Designing a nanobody against a nonstructural protein

The target is a nonstructural protein, or possibly one domain of it: MKLNVYVIRDQRTCFMTPTFDYNDQSAIRNFEHAVLQKESLFNSHAEDYSIYRIGEYDNQTGIISPEVSPVLILDGKDFGSFKEVH

The binder starts as this nanobody (VHH): QVQLVESGGGLVQAGGSLRLSCAASGFTYEVWRMEWYRQAPGKEREGVARILLGGHGTRYADSVKGRFTISRDNAKNTVYLQMNSLKPEDTAVYYCNVDVRIGPDEREDYWGQGTQVTVSA

The predicted pose of the binder on its target:
Amino acid sequence: MKLNVYVIRDQRTCFMTPTFDYNDQSAIRNFEHAVLQKESLFNSHAEDYSIYRIGEYDNQTGIISPEVSPVLILDGKDFGSFKEVH
Amino acid sequence: QVQLVESGGGLVQAGGSLRLSCAASGFTYEVWRMEWYRQAPGKEREGVARILLGGHGTRYADSVKGRFTISRDNAKNTVYLQMNSLKPEDTAVYYCNVDVRIGPDEREDYWGQGTQVTVSA
């Protein structure tokens, strides 16, 4: 079975410990949920965090195949206020 | 090129309902953020509702909470705004705004042309 490898990046520090998920939709749903938890650091500083897909893991071969570069999946800035439109 | 097609505006009596749609097409990546804005005569354009790709992460302006519901159909890349219990002060041109990924680390937002909603007393 192949899983995707995701990381949350804290713009102020670094990429966090990788996690596995079946697809981008599931990973995005989990990230959105984490941001909405009132007590989480993600909730109070959502703009600093983003989620990237960085590769694949095949659990039959044990091989990790990286993306050429991290692919931005969802930016925490999207949880912010509405745009000011003049 | 990304295209936005808005529909569903019109004239309705106070207390009535309308459902706006905005279909986004012409992009390679998924649409991350879909928003509705509105602009009444003589006022600044204001945010009304937002929904993110996962279907969570919704936000509403205080003036529409409990009356308006945003939803999206990711298969059609379409955002909807169900507007219930409409009031004359909801009269405005409603604009959709979508945020689309155009590269691995690039994104761009697009505005629709607007659709008129008029609520009579």

The site comprises the target's helical residues Ile28, Arg29, Glu32, Leu36 and Lys77 to Phe79, a strand from Val71 to Asp75, and loop residues Gly80 to Lys83 and Val85. Numbering runs sequentially along each chain rather than by an antibody scheme, and CDR1 to CDR3 are the nanobody's binding loops.

All structures and outcomes here are computed predictions, plausible but untested. Each design is built on, and compared with, the best so far, called the reference.

1. The starting nanobody has no reliably placed pose, so its contacts are unknown. What does the framework substitution Gly47→Ser do? The design is inferior by the score, and Gly47 stays. Its pose is also uncertain, leaving no contacts to explain the result.

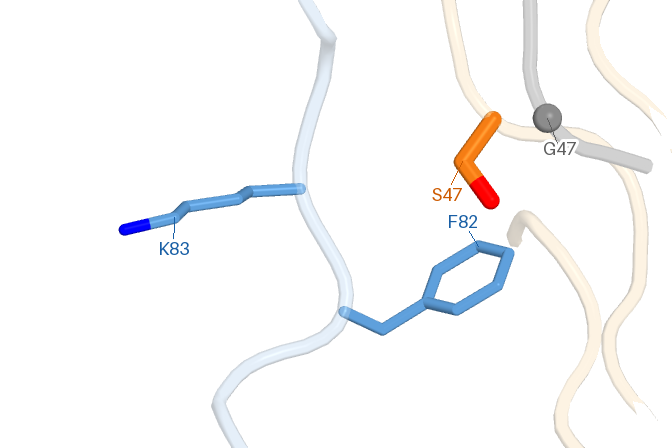
Gly47→Ser near target Phe82 and Lys83, with the old side chain gray, the new one orange and target residues blue. Dashes in these pictures mark polar contacts in a single prediction; the text counts only contacts that most of the models share.

2. What about Arg50→Lys with Gly54→Tyr, at two CDR2 positions with no known partners yet? The score is about level, and neither is kept. A pose does emerge: Lys50 hydrogen-bonds to the backbone of target Asp78 and Gly80 and rests against Phe82, while Tyr54 meets target Gln25 and Ile28. These contacts do not explain the tie.

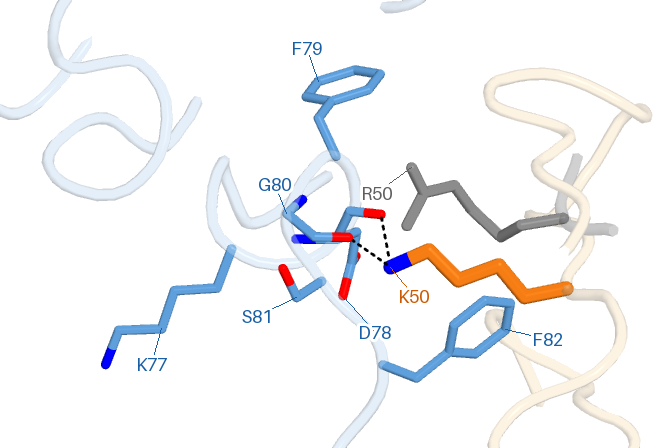
Arg50→Lys beside target residues Lys77 to Phe82.

3. How do Leu52→Ile in CDR2 and Pro104→Ile in CDR3 fare, again with no known earlier contacts? The pair is far superior by the score and becomes the reference. In a now defined pose, Ile52 lies against target Asp78, and Ile104 against target Arg9 and Phe15. Isoleucine's branching may suit CDR2, or losing proline may free CDR3, but their shares cannot be separated.

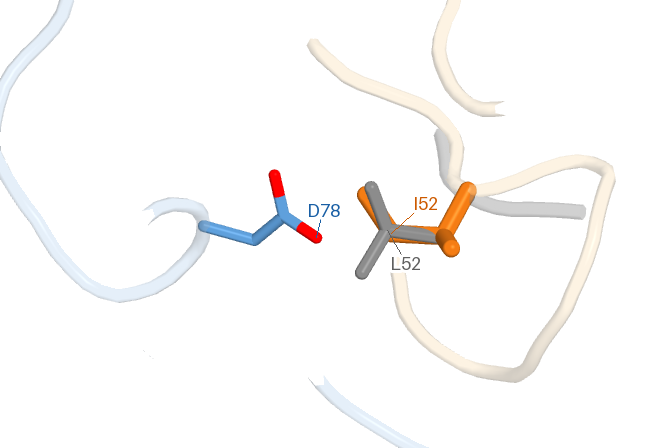
Leu52→Ile beside target Asp78, with the old binder overlaid on the new pose.

4. Binder Ile52 leans on target Asp78. What follows from Ile52→Thr? Threonine is superior by the score and is carried forward. It keeps that contact, reaches target Phe79 and hydrogen-bonds to Glu32. The pose shifts, and binder Trp32 trades a hydrogen bond with target Asp78 for one with the Ile73 backbone. Threonine probably suits this acidic spot because it retains the branched shape while adding a hydroxyl.

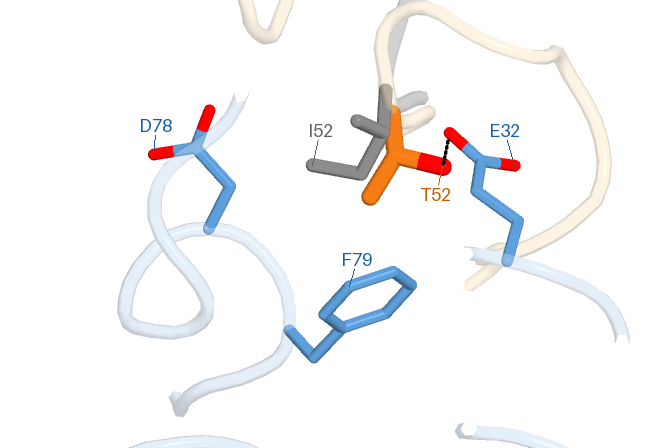
Ile52→Thr among target Glu32, Asp78 and Phe79, with the old binder overlaid on the new pose.

5. In CDR3, Arg101 hydrogen-bonds to the backbone of target Leu72. How does Arg101→Ile compare? It is far inferior by the score, so arginine stays. Isoleucine touches target Leu72 and Asp75, but the hydrogen bond goes, as does the one from binder Trp32 to target Ile73. This strand seems to need polar partners for its backbone more than extra packing.

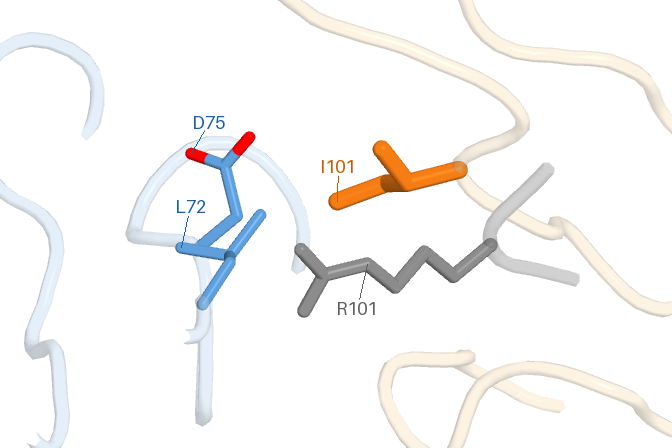
Arg101→Ile near target Leu72 and Asp75, with the old binder overlaid on the new pose.

6. Binder Arg50 hydrogen-bonds to the backbone of target Asp78, Phe79 and Gly80 and presses against Phe79 and Phe82. What does Arg50→Phe bring? By the score it is inferior, and it is dropped. The ring contacts target Gly80 and Phe82 but cannot donate hydrogen bonds to backbone carbonyls, which is the likely cost.

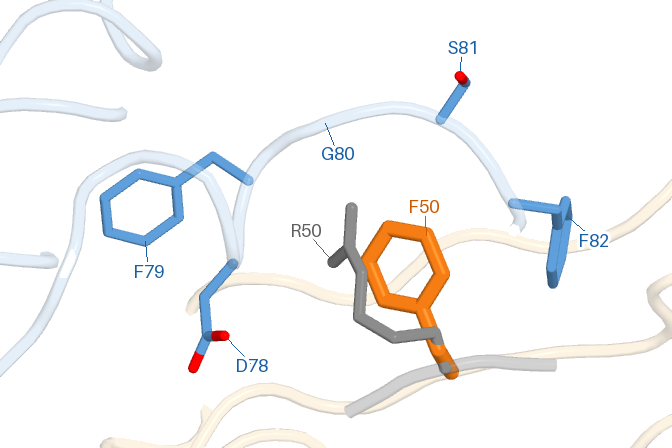
Arg50→Phe beside target residues Asp78 to Phe82.

7. Leu53 in CDR2 sits against target Ile28. What happens with Leu53→Asn? The design is far inferior by the score, and leucine remains. Asparagine only grazes target Gln25, Ile28, Glu32 and Leu74, and binder His56 loses a hydrogen bond to target Glu32. A polar amide is presumably a poor match for the hydrophobic patch on this helix.

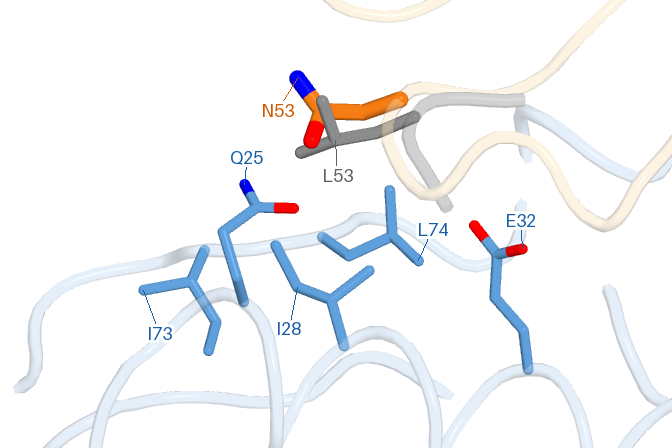
Leu53→Asn among target Gln25, Ile28, Glu32 and Leu74.

8. Framework Val48 hardly reaches target Phe82, while binder Arg50 bonds to the target backbone. How does Val48→Ile with Arg50→Ile turn out? The combination is inferior by the score and is set aside. Ile48 stays marginal, and Ile50 contacts target Ser81 and Phe82 without arginine's hydrogen bonds. Their loss is a plausible cause, as in design 6, though the pairing prevents a firm assignment.

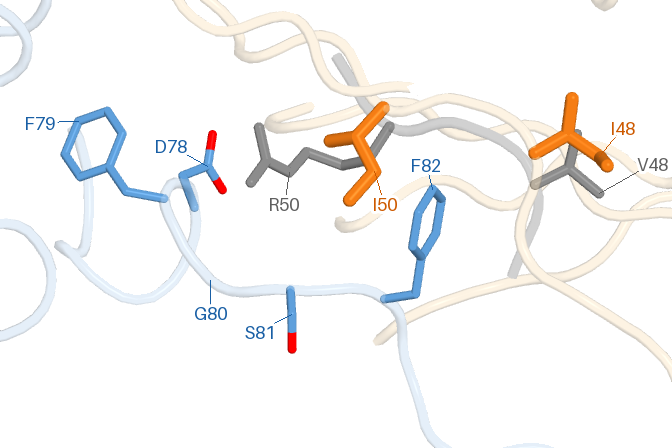
Arg50→Ile and Val48→Ile beside target residues Asp78 to Phe82.

9. Asp105 in CDR3 merely brushes target Tyr52 and Leu72. Does Asp105→His make a difference? It proves inferior by the score, so aspartate stays. Histidine is just as peripheral, offering no local explanation. The effect may be indirect, since binder His56 and Arg59 lose hydrogen bonds to target Glu32 and the Phe79 backbone, respectively.

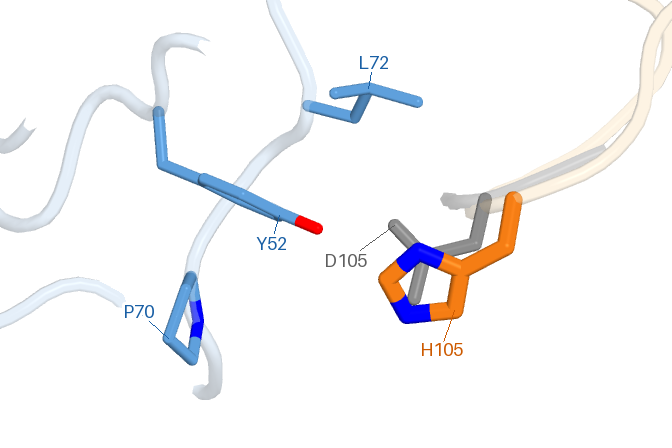
Asp105→His near target Tyr52, Pro70 and Leu72.

10. The backbone of binder Gly54 hydrogen-bonds to target Glu32. What does Gly54→Tyr do alone? The result is inferior by the score, and glycine is retained. Tyrosine settles against target Ile73 without that bond, and the pose shifts. Its bulk probably disturbs how CDR2 meets the helix. The tie in design 2 involved a second substitution and a reference with no settled pose to disturb.

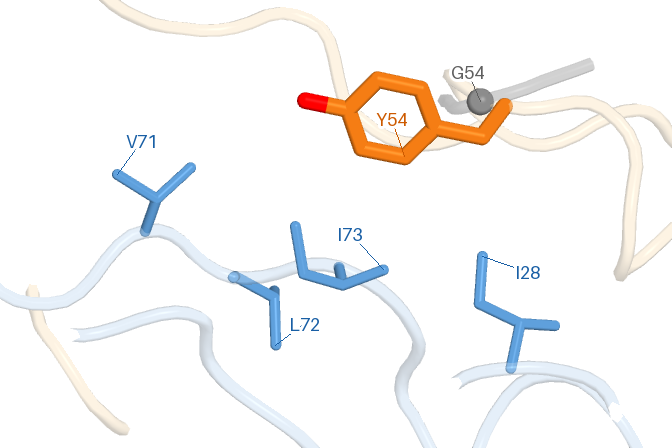
Gly54→Tyr near target Ile28 and Val71 to Ile73, with the old binder overlaid on the new pose.

11. Glu30 in CDR1 lies close to target Asp24, which is also negative. What comes of Glu30→Trp? Superior by the score, this design becomes the reference. Tryptophan only skims target Leu72 and Ile73, while binder Arg33 gains a hydrogen bond to the backbone of target Ser81. Relief of charge repulsion seems a likelier reason than packing by the ring.

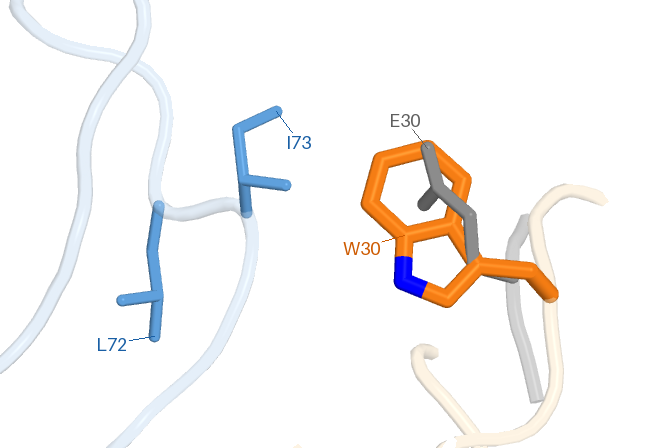
Glu30→Trp near target Leu72 and Ile73.

12. Binder Leu53 contacts target Ile28, and Asp99 in CDR3 forms a salt bridge with target Lys83 while lying near the like-charged Asp78. What do Leu53→Pro and Asp99→Ala do together? They are far inferior by the score, and both are discarded. The binder can no longer be placed reliably. Proline may distort CDR2 and alanine cannot form the bridge, so either or both could be responsible.

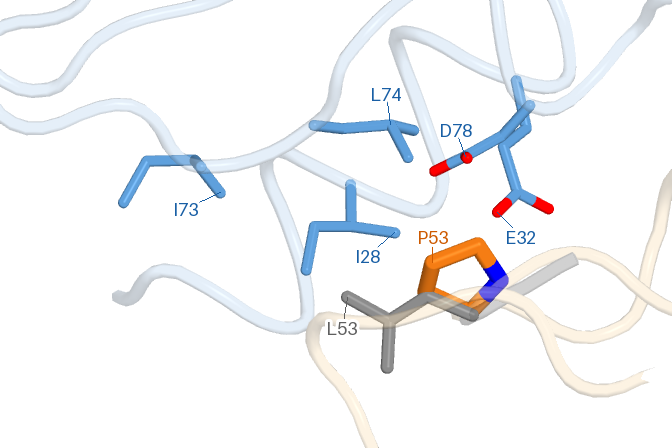
Leu53→Pro with target Ile28, Glu32, Ile73, Leu74 and Asp78.

13. Binder Val48 is at the fringe of target Phe82. Where does Val48→Gln land? It is roughly equal by the score, and the reference stands. Glutamine makes equally little contact, suggesting that this side chain contributes little to the interface.

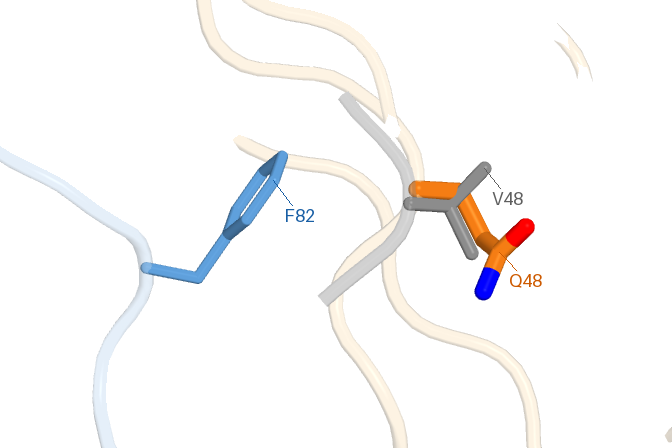
Val48→Gln near target Phe82.

14. Arg107 in CDR3 makes a salt bridge with target Asp78. What is the effect of Arg107→His? By the score, histidine is far inferior and is not adopted. It finds no lasting target contact, and binder Arg33 loses its bond to target Ser81. Shorter and mostly uncharged, histidine probably lacks both the reach and the charge for this pairing.

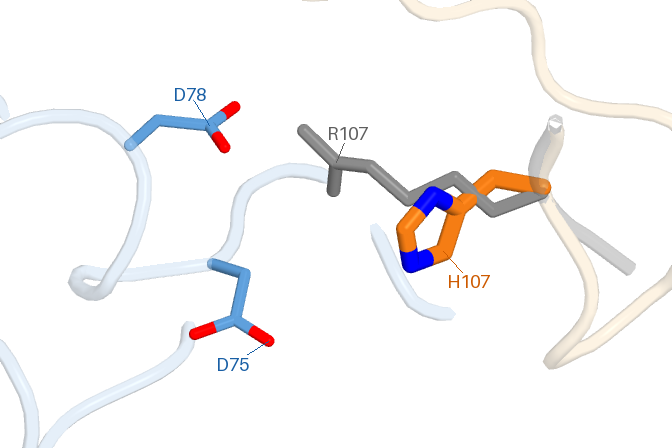
Arg107→His near target Asp75 and Asp78.

15. In the present pose, framework Gly47 lightly touches target Phe82. How does Gly47→Asn fare? It comes out far inferior by the score, so glycine stays. Asparagine packs against target Phe82, but binder Tyr37 loses its contacts with target Phe82 and the Lys83 backbone, and binder Glu35 loses its salt bridge to that lysine. A side chain here seems to crowd the target loop, which would also fit the earlier serine result.

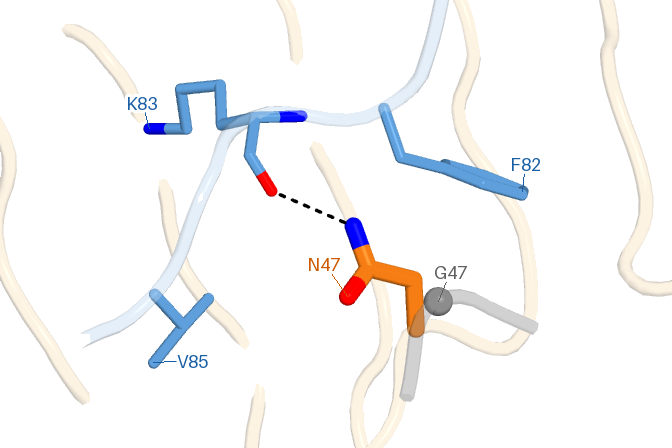
Gly47→Asn near target Phe82, Lys83 and Val85.

16. Binder Asp99 has both an attractive partner in target Lys83 and a repulsive neighbor in target Asp78. Which way does Asp99→Ser tip the balance? The design is inferior by the score, and aspartate is kept. Serine holds no consistent contact with the target, so the salt bridge apparently outweighs the repulsion.

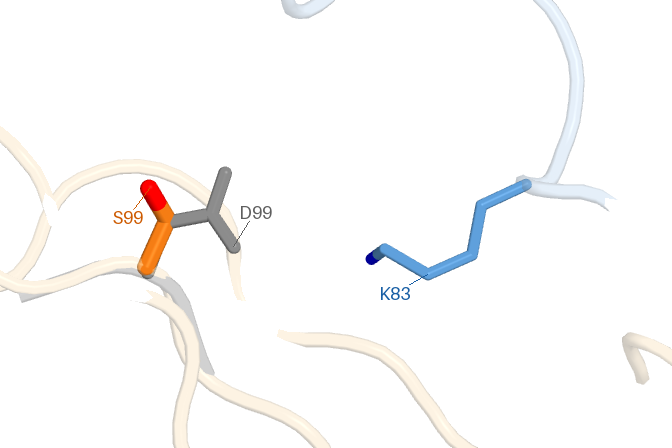
Asp99→Ser near target Lys83.

17. Binder Gly54 still bonds to target Glu32 through its backbone. What about Gly54→Pro? Proline is far inferior by the score, leaving the reference unchanged. No dependable pose is found. Proline lacks a backbone amide hydrogen and restricts the loop's shape, so it probably disrupts both the bond and the turn.

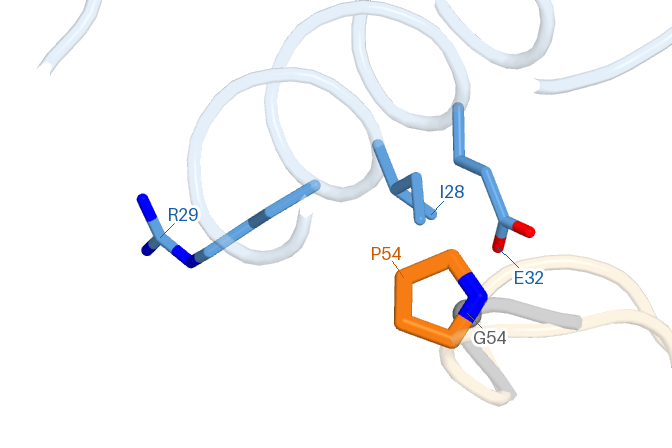
Gly54→Pro near target Ile28, Arg29 and Glu32, with the variant overlaid on the earlier design's pose.

18. Binder Thr52 hydrogen-bonds to target Glu32 and nestles against Asp78 and Phe79. What does Thr52→Asn yield? This design is far inferior by the score, and threonine remains. The pose becomes uncertain. Polarity alone appears insufficient: threonine and isoleucine branch next to the backbone, whereas asparagine and the original leucine branch farther out and may fit less well.

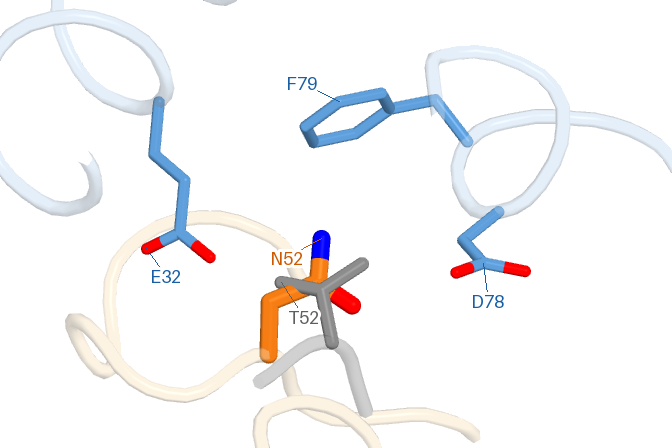
Thr52→Asn with target Glu32, Asp78 and Phe79.

The best overall is design 11, which carries Glu30→Trp, Leu52→Thr and Pro104→Ile. It is far superior to the start by the score, and its interface is predicted with confidence: QVQLVESGGGLVQAGGSLRLSCAASGFTYWVWRMEWYRQAPGKEREGVARITLGGHGTRYADSVKGRFTISRDNAKNTVYLQMNSLKPEDTAVYYCNVDVRIGIDEREDYWGQGTQVTVSA

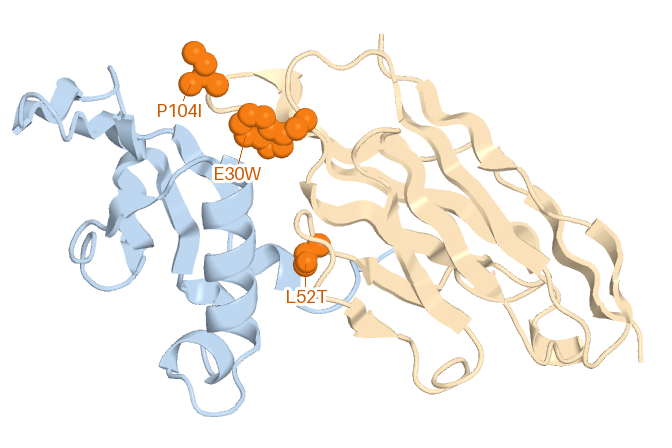
The final complex, with the target pale blue, the binder pale orange and side chains that differ from the start as orange spheres.

The predictions favor a binder anchored by CDR2. That means arginine at 50 for the backbone of target Asp78 to Gly80, a small, branched, hydroxyl-bearing residue at 52 for target Glu32, and hydrophobic leucine at 53 for target Ile28. Binder Gly54, Gly55 and His56 add backbone hydrogen bonds to the same glutamate.

Around this core, they favor hydrogen-bond donors, binder Trp32 and Arg101, along the target strand, and positive Arg107 opposite target Asp78. Target Lys83 is met by the binder's acidic Glu35, Asp99 and Asp109 and polar Asn97. Framework Tyr37 covers target Phe82 and joins binder Arg45 and Trp111 around target Val85.

The predictions disfavor side chains at binder positions 47 and 54, proline in the CDR2 turn, and trading hydrogen bonds or salt bridges for packing alone. Removing a negative charge appears useful at binder position 30, near target Asp24, but not at 99, where that charge also has a positive partner.